# Mutating an antibody Fv against a Halobacillus lipoprotein

Target, a Halobacillus lipoprotein or possibly one domain of it: MKGWSITAFLALLLLCSCSNQERYIYEGDSEHWHGELEVNVTEKETTKDFALLFNGDVEELEEAGYVEYEYEMNTSTGNGEITLKHTPENGTFTHHSGSNSTMFNSDQTIRVTVEWGENKEEFVLKK

Starting Fv: VH: EVQLQQSGPELVKPGASVKVSCKASGYLSSFDFMYWVKQNHGESLEWIAYIIAYNGKAFYNQKFQGKATVTLDKSSSTAFMHLNSLTSEDSAVYYCARLRFNYFFWGQGTLVTVSA VL: QAVVTQESALTTSPGETVTLTCRSSTGAVTESDGPNWVQEKPDHLFSGLIGVANNRVPGVPARFSGSLTGDKAVLTITGAQTEDEAIYFCALVYKRQRVFGGGTKLTVL

In silico complex, binder last:
Amino acid sequence: MKGWSITAFLALLLLCSCSNQERYIYEGDSEHWHGELEVNVTEKETTKDFALLFNGDVEELEEAGYVEYEYEMNTSTGNGEITLKHTPENGTFTHHSGSNSTMFNSDQTIRVTVEWGENKEEFVLKK
Amino acid sequence: EVQLQQSGPELVKPGASVKVSCKASGYLSSFDFMYWVKQNHGESLEWIAYIIAYNGKAFYNQKFQGKATVTLDKSSSTAFMHLNSLTSEDSAVYYCARLRFNYFFWGQGTLVTVSA
Amino acid sequence: QAVVTQESALTTSPGETVTLTCRSSTGAVTESDGPNWVQEKPDHLFSGLIGVANNRVPGVPARFSGSLTGDKAVLTITGAQTEDEAIYFCALVYKRQRVFGGGTKLTVL
Repeated sequence: MKGWSITAFLALLLLCSCSNQERYIYEGDSEHWHGELEVNVTEKETTKDFALLFNGDVEELEEAGYVEYEYEMNTSTGNGEITLKHTPENGTFTHHSGSNSTMFNSDQTIRVTVEWGENKEEFVLKK
Repeated sequence: EVQLQQSGPELVKPGASVKVSCKASGYLSSFDFMYWVKQNHGESLEWIAYIIAYNGKAFYNQKFQGKATVTLDKSSSTAFMHLNSLTSEDSAVYYCARLRFNYFFWGQGTLVTVSA
Repeated sequence: QAVVTQESALTTSPGETVTLTCRSSTGAVTESDGPNWVQEKPDHLFSGLIGVANNRVPGVPARFSGSLTGDKAVLTITGAQTEDEAIYFCALVYKRQRVFGGGTKLTVL
């Protein structure tokens, strides 16, 4: 330690900090849905991966013909609408987004709304 | 980052069974799906089955119904595929592939050789 | 039942943009078909490239992109490099099964 120059030590520290990542996972359930949001924060970007799994009979999704969803966070939202040609292989719907922001407040809850056919459910994802 | 480590190659005789393992790094979440894929001699790929980490429910390609059985041990983050009544047509490389949200991450493959 | 069709082989040069296509025998490819793309390099080394929502897998170079164009899924390599020489598979969902195409062998000369 004392044999190392301060300059070499600082350079090593800078290299080690270049790829830091933080990962946050939020989960929650409604009567028919399980939801998860994974947020990855790096020094360059924040990415969000949202997923919904239908707990009921997949034939109900086929009869509805579509699924609409929205998730809301304090500073951003995500949404999707899928017109079903075939039942998804595992009853799962996903959404990905990213931003150049590296600021993310992990102390929040996510509100989810899902509509399919004449049904609507709302629930919350928490850490 | 997600890494998958599969068990080593198997050399077995016709009529035998094998069990291939696939250990995921880290913990499996609710939205991890473990797929099993066969790569045939002609380089074609066939999915065999998948299992959902959230509820342990497995779904099979009809072609492999009765041939393959997949299970998941969440406490060890390890998926298993059991192949029974092996014939030379089962000789192939078998892959696990972890679907996490929208992304597939592949294991290194397990060579199964069925030879008299 | 469903057949997923890809070009058997394509040749490109370094720096060129190349497109690979993925068609379904059951109709136009949509988001509900969950198209994904996988690269196979020598010694059976498989790596995911494009996920089921046409998003690039984390760590995959930006020159790779996926899209839905017309009636097919498309993988685009913008500015191909010699290390992109590989076999590329697409897969689509049909009746709760993920069906693979035959793969496209890309040669970069």

The site has two parts. The heavy chain mainly covers a set of target strands, where acidic Glu27, Asp29, Glu36, Glu38 and Asp49 lie alongside His34, Ala51 and Leu53. The light chain mainly meets the target loop from Lys85 to Asn90, whose Glu89 is held by both heavy-chain Tyr35 and light-chain Arg98.

Numbering is sequential along each chain and follows no antibody scheme. All the complexes here are models, and every outcome is a prediction drawn from them rather than a measurement.

## Trial 1: heavy-chain F31N and light-chain V93W

Heavy-chain F31N with light-chain V93W ranks better than the starting design and becomes the current lead. Heavy-chain Phe31 spreads across a target patch that includes His34, Glu36, Ala51 and Leu53. The smaller Asn keeps the Ala51 contact and hydrogen-bonds to Glu36.

Light-chain Val93 rests against target Glu89, while Trp also reaches Pro88 and makes hydrogen bonds with His86 and the Thr87 backbone. Either change could help, and this trial cannot separate them.

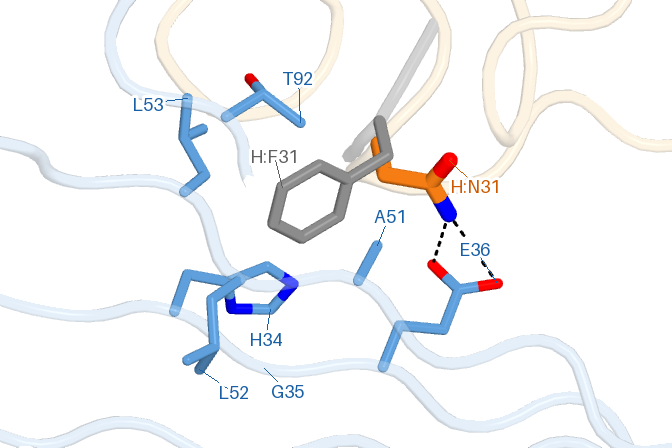
Heavy-chain F31N, with the old side chain in gray, the new one in orange, and target residues including His34, Glu36 and Ala51 in blue. Here and below, any dashes link polar atoms that lie close in one sampled model; some don't hold up in repeat predictions, and the text doesn't count them.

## Trial 2: heavy-chain F101R

The calculation strongly disfavors heavy-chain F101R. Phe101 lies across target Glu36, Glu38, Asp49, Phe50 and Ala51. Arg forms salt bridges with Glu38 and Asp49 but gives up most of that packing, and neighboring heavy-chain Arg100 loses its bridge to Glu36. Even on an acidic patch, a well-fitted ring seems to be worth more than another positive charge.

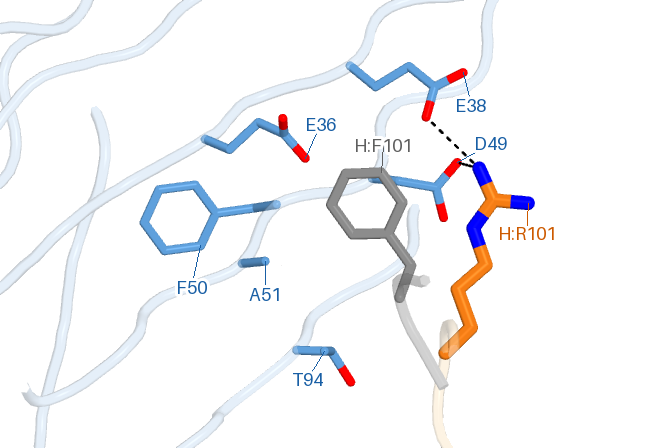
Heavy-chain F101R beside target Glu36, Glu38, Asp49, Phe50 and Ala51.

## Trial 3: heavy-chain S29P

Heavy-chain S29P leaves the ranking about the same and is not kept. Ser29 hydrogen-bonds to target Glu36, whereas Pro has no hydroxyl and only grazes Arg23, Ile25 and Glu36. Heavy-chain Asn31 also loses its bond to Glu36, so both bonds look dispensable here.

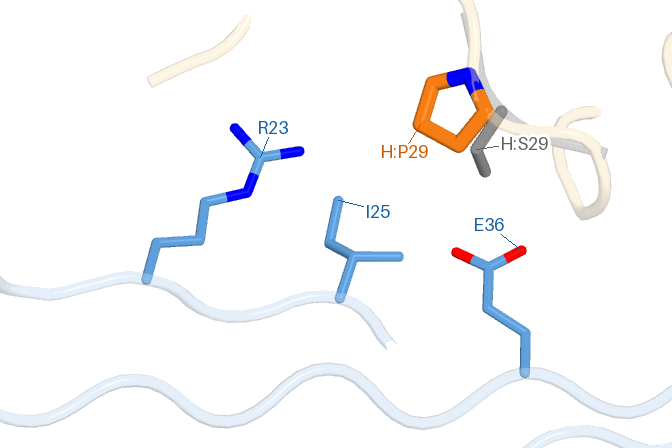
Heavy-chain S29P near target Arg23, Ile25 and Glu36.

## Trial 4: heavy-chain F33D

With heavy-chain F33D, the design ranks worse. Phe33 leans on target Asn90, and Asp keeps that contact while adding a hydrogen bond. The likely cost is placing a carboxylate in the interface near target Glu89, which one hydrogen bond may not repay.

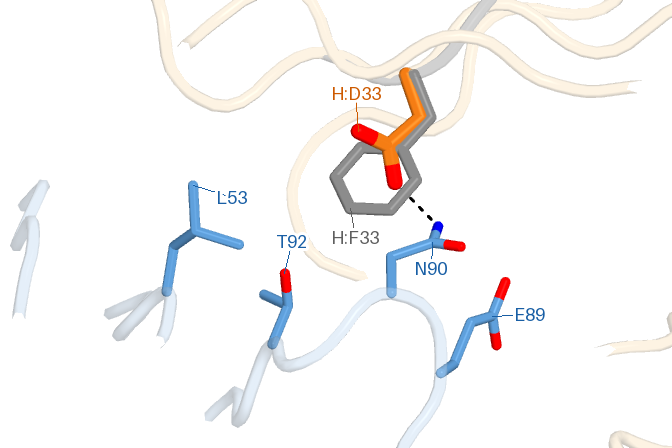
Heavy-chain F33D with target Leu53, Glu89, Asn90 and Thr92.

## Trial 5: light-chain A28L

Light-chain A28L is neither favored nor disfavored, so the current lead stands. Ala28 just brushes target Lys85. With Leu the pose shifts and the side chain finds no consistent partner, suggesting that extra hydrophobic bulk has little to cover here.

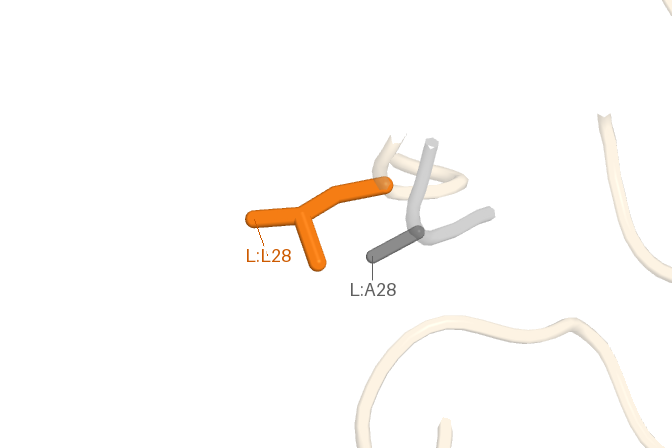
Light-chain A28L, with no target residue near enough to show.

## Trial 6: light-chain D33N

Light-chain D33N is disfavored by the calculation. Asp33 hydrogen-bonds to target His86, while Asn makes only marginal contact with Glu89. The Fv shifts, gaining bonds from light-chain Ser32 to the target loop but losing those from heavy-chain Tyr35 to Glu89 and heavy-chain Tyr50 to Asn90. The carboxylate may help position the Fv on this loop.

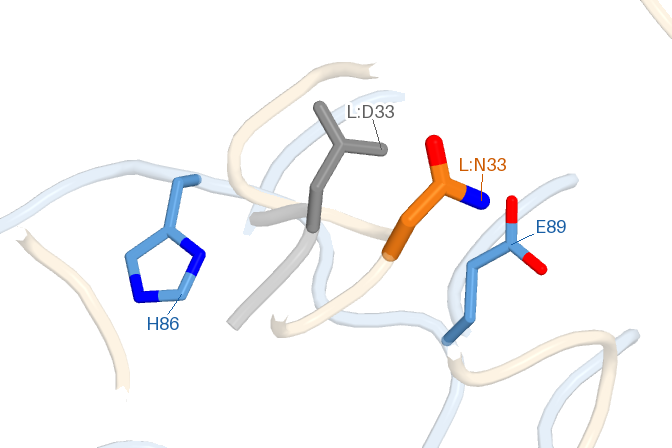
Light-chain D33N beside target His86 and Glu89.

## Trial 7: heavy-chain N102Q

Heavy-chain N102Q ranks far better and is carried forward. Asn102 sits against target Thr94 and hydrogen-bonds to it, whereas Gln, one methylene longer, only skims Thr94 and His96. Elsewhere, heavy-chain Tyr103 gains packing against target Asp49, and heavy-chain Asn31 loses its bond to Glu36. The binder loop may settle more comfortably, but the contacts do not explain so large a gain.

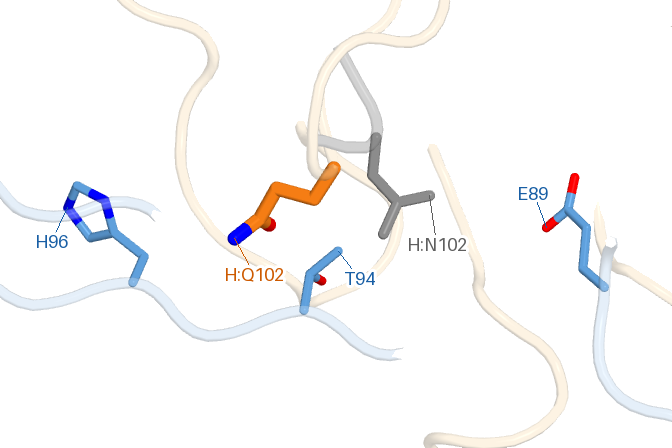
Heavy-chain N102Q with target Glu89, Thr94 and His96.

## Trial 8: heavy-chain F33Q

Heavy-chain F33Q roughly ties with the current lead, and Phe stays. The ring now contacts target Leu53, Asn90 and Thr92, and Gln trades some of that packing for hydrogen bonds to Asn90 and Thr92. Since a neutral polar residue is tolerated, the earlier Asp penalty probably reflects charge or shorter reach more than loss of the ring.

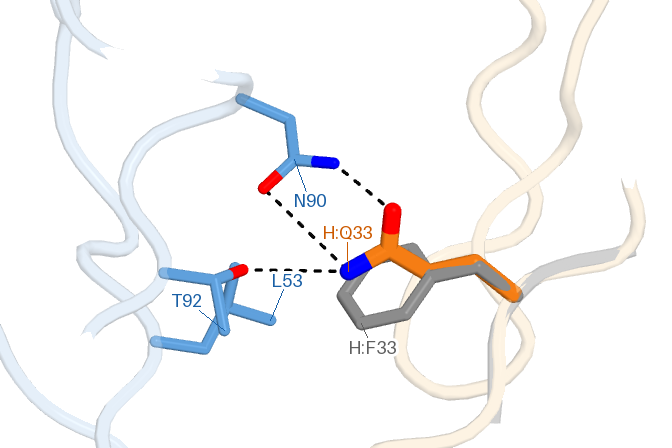
Heavy-chain F33Q among target Leu53, Asn90 and Thr92.

## Trial 9: light-chain R96Y

The ranking hardly moves with light-chain R96Y, which is not adopted. Arg96 forms a salt bridge with target Glu59, while Tyr lies against Thr87 instead. Either the bridge contributes little or the new packing offsets its loss.

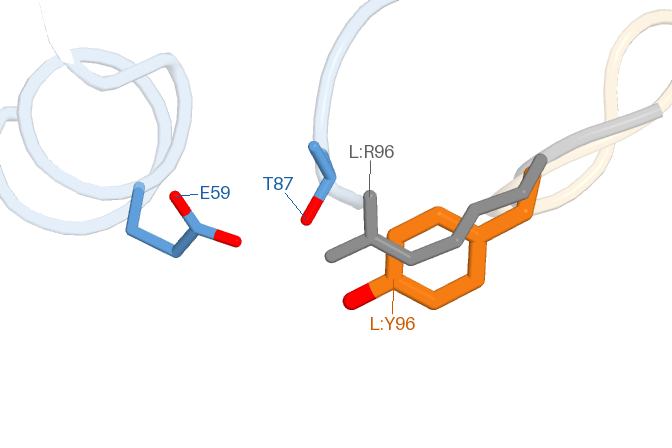
Light-chain R96Y near target Glu59 and Thr87.

## Trial 10: heavy-chain F101Y

Heavy-chain F101Y ranks far worse. Tyr retains Phe's contacts with target Glu38, Asp49, Phe50 and Ala51 but loses Glu36, and heavy-chain Tyr35 loses a hydrogen bond to target Asn90. These are modest changes for such a penalty. Perhaps the site fits Phe too closely to accommodate an added hydroxyl.

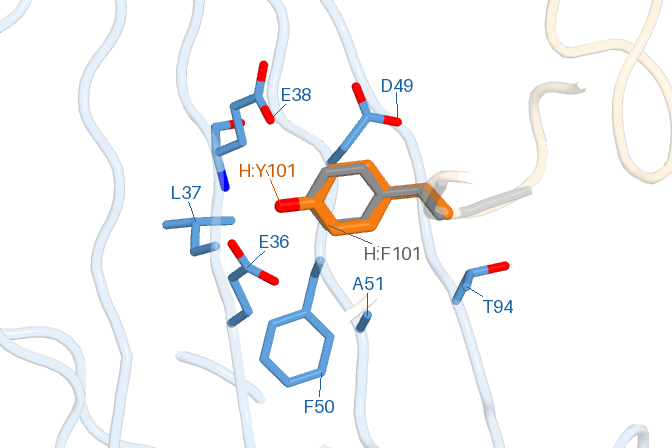
Heavy-chain F101Y against target Glu36, Glu38, Asp49, Phe50 and Ala51.

## Trial 11: heavy-chain Y54D and F101V

Together, heavy-chain Y54D and F101V are strongly disfavored. In the current lead, Tyr54 hydrogen-bonds to target Asp29 and contacts His34, Leu53 and Asn55, while Phe101 covers the patch around target Asp49. The variant cannot be placed reliably, so its contacts are unknown. Removing two rings and introducing an acid near Asp29 could both hurt, but neither mutation can be singled out.

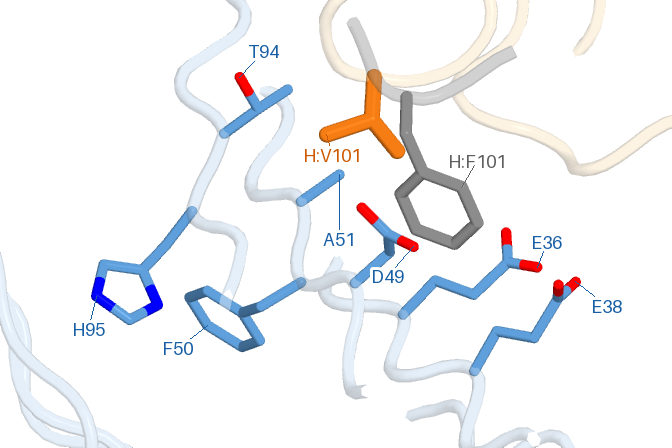
Heavy-chain F101V, overlaid on the earlier design's pose, with target Glu36, Glu38, Asp49, Phe50 and Ala51.

## Trial 12: light-chain W93V

The calculation favors light-chain W93V, and this return to the starting residue joins the current lead. Trp93 contacts target His86, Pro88 and Glu89 and bonds to the Thr87 backbone. Val still touches His86 and Glu89, and its own backbone bonds to His86.

Meanwhile, light-chain Arg96 gains packing against target Val58 and Thr87, plus a main-chain hydrogen bond with Thr87. The smaller residue may let its neighbors close in. This hints that F31N drives the gain in trial 1, although the background now also contains N102Q.

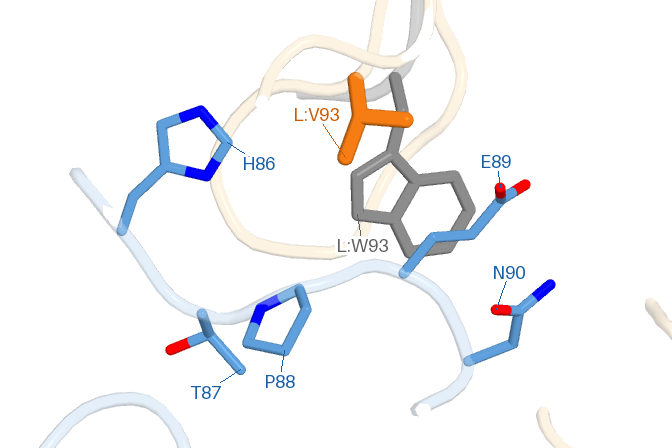
Light-chain W93V along the target loop from His86 to Asn90.

## Trial 13: heavy-chain Y54H and light-chain R96K

Combining heavy-chain Y54H with light-chain R96K ranks worse. His preserves Tyr54's packing against target His34 and Leu53 but not its hydrogen bond to Asp29. Lys preserves Arg96's contact with target Val58 and its bridge to Glu59, but drops the packing and backbone bonds at Thr87 and Glu89. Each substitute does only part of the original job, and either could account for the decline.

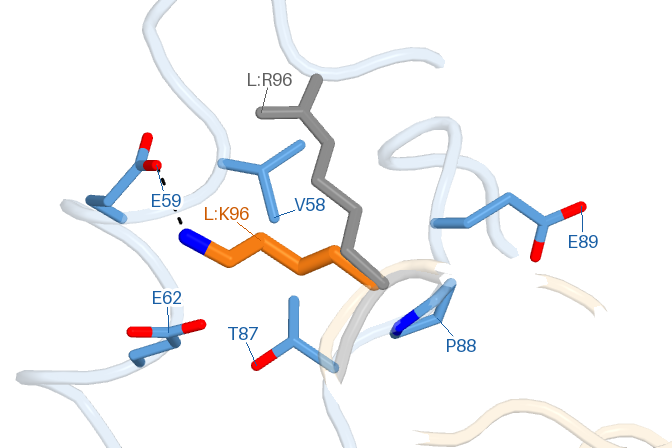
Light-chain R96K with target Val58, Glu59, Thr87 and Glu89.

## Trial 14: light-chain D33N

Applied to the updated lead, light-chain D33N ranks far worse. Asp33 now has a salt bridge to target Lys85 as well as its bond to His86. Neutral Asn keeps neither and only grazes His86, while backbone bonds from light-chain Ala28 and Arg96 to the loop also disappear. Having a charge pair to lose may explain why the penalty exceeds that in trial 6.

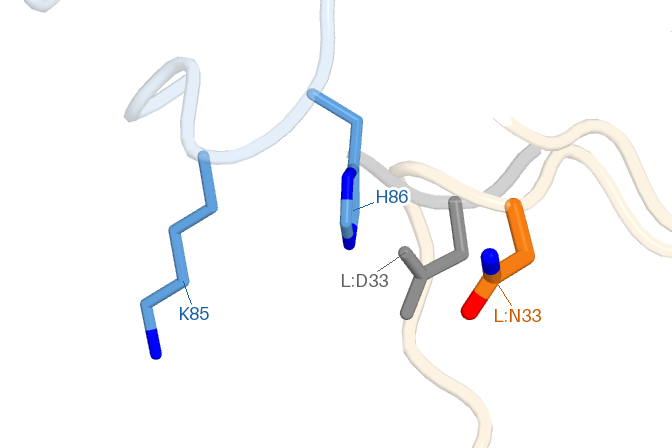
Light-chain D33N beside target Lys85 and His86.

## Trial 15: heavy-chain F101L

Heavy-chain F101L is heavily disfavored by the calculation. Leu reaches target Glu38 and Asp49 but misses Glu36, Phe50 and Ala51, all of which Phe covers. Some packing appears elsewhere, while hydrogen bonds to target Glu89 and Asn90 are lost. Hydrophobicity alone seems insufficient without the broad, flat ring.

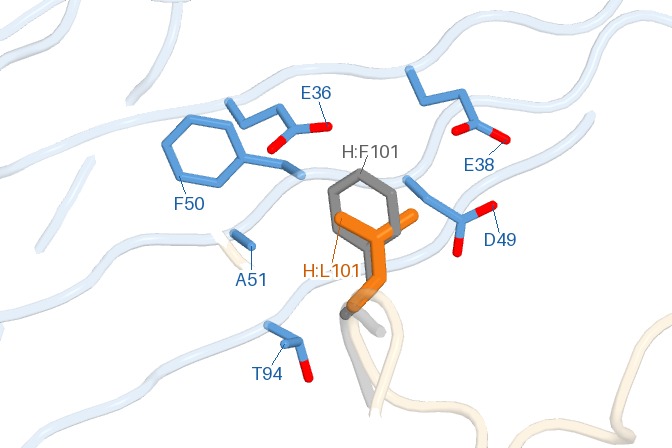
Heavy-chain F101L near target Glu36, Glu38, Asp49, Phe50 and Ala51.

## Trial 16: light-chain D33H

The design ranks far worse with light-chain D33H. His holds no lasting target contact in place of Asp's interactions with Lys85 and His86, and backbone bonds to target Lys85, Thr87 and Glu89 go too. Taken with the Asn results, this points to a need for negative charge here.

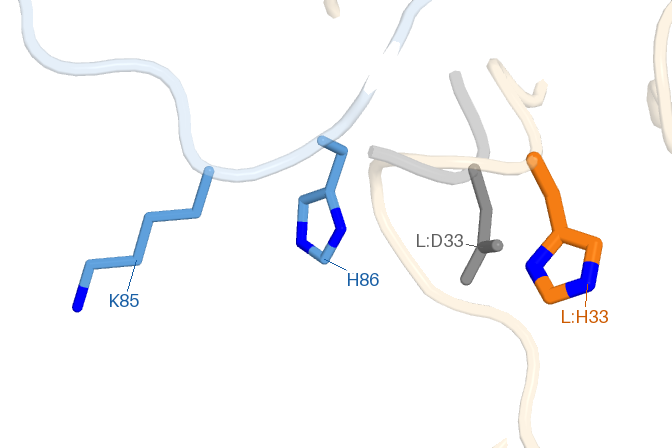
Light-chain D33H with target Lys85 and His86.

## Trial 17: heavy-chain L99D

The calculation disfavors heavy-chain L99D. Both Leu and Asp scarcely reach target Asn90, and heavy-chain Gln102 even gains a hydrogen bond to target Thr94, so the contacts do not account for the result. A charge here may disturb the binder's own packing.

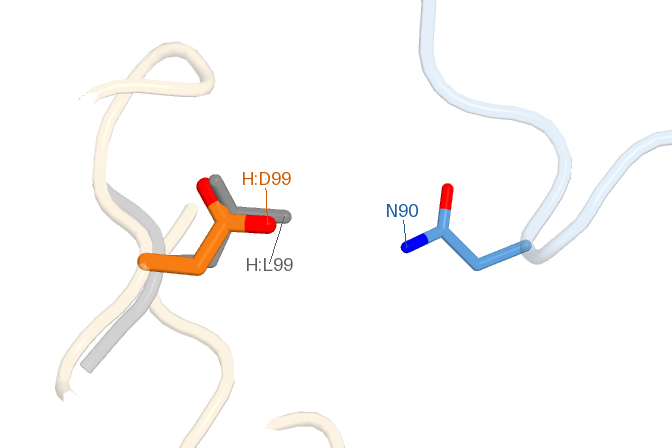
Heavy-chain L99D near target Asn90.

## The resulting design

The best design overall is the lead from trial 12, which ranks far better than the start and has a confidently modeled interface. It carries heavy-chain F31N and N102Q, with light-chain position 93 back at Val.

Final Fv: VH: EVQLQQSGPELVKPGASVKVSCKASGYLSSNDFMYWVKQNHGESLEWIAYIIAYNGKAFYNQKFQGKATVTLDKSSSTAFMHLNSLTSEDSAVYYCARLRFQYFFWGQGTLVTVSA VL: QAVVTQESALTTSPGETVTLTCRSSTGAVTESDGPNWVQEKPDHLFSGLIGVANNRVPGVPARFSGSLTGDKAVLTITGAQTEDEAIYFCALVYKRQRVFGGGTKLTVL

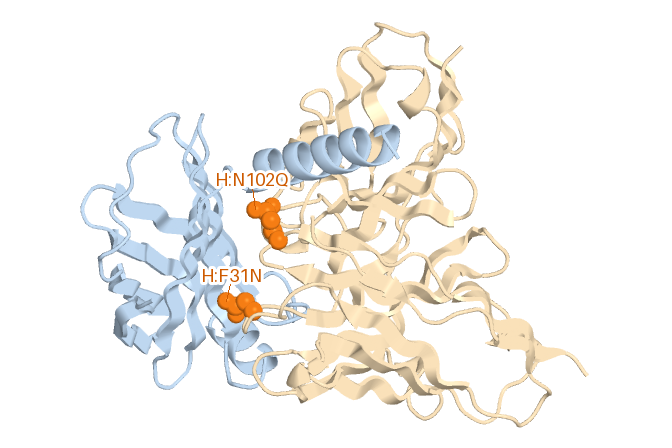
The final complex, with the target in pale blue, the binder in pale orange, and the side chains changed by heavy-chain F31N and N102Q as orange spheres.

## What this target wants from a binder

On the strands, the predictions most clearly favor Phe at heavy-chain 101, where Arg, Tyr and Leu all rank far worse. Around it, the modeled interface meets the target's acids with heavy-chain Arg100 and the hydroxyls of heavy-chain Ser30, Tyr54 and Tyr103. Gln is strongly preferred to Asn at heavy-chain 102, while support for Asn at heavy-chain 31 is indirect.

On the target loop, the predictions favor light-chain Asp33 facing Lys85 and His86, and compact Val over Trp at light-chain 93. Heavy-chain Tyr35 and Tyr50 and light-chain Arg96 and Arg98 complete the network around target Glu89.

For better predicted binding, avoid replacing heavy-chain Phe101, neutralizing light-chain Asp33, or putting Asp at heavy-chain 33 or 99. Heavy-chain S29P and F33Q and light-chain A28L and R96Y are tolerated where tried, but bring no computed gain.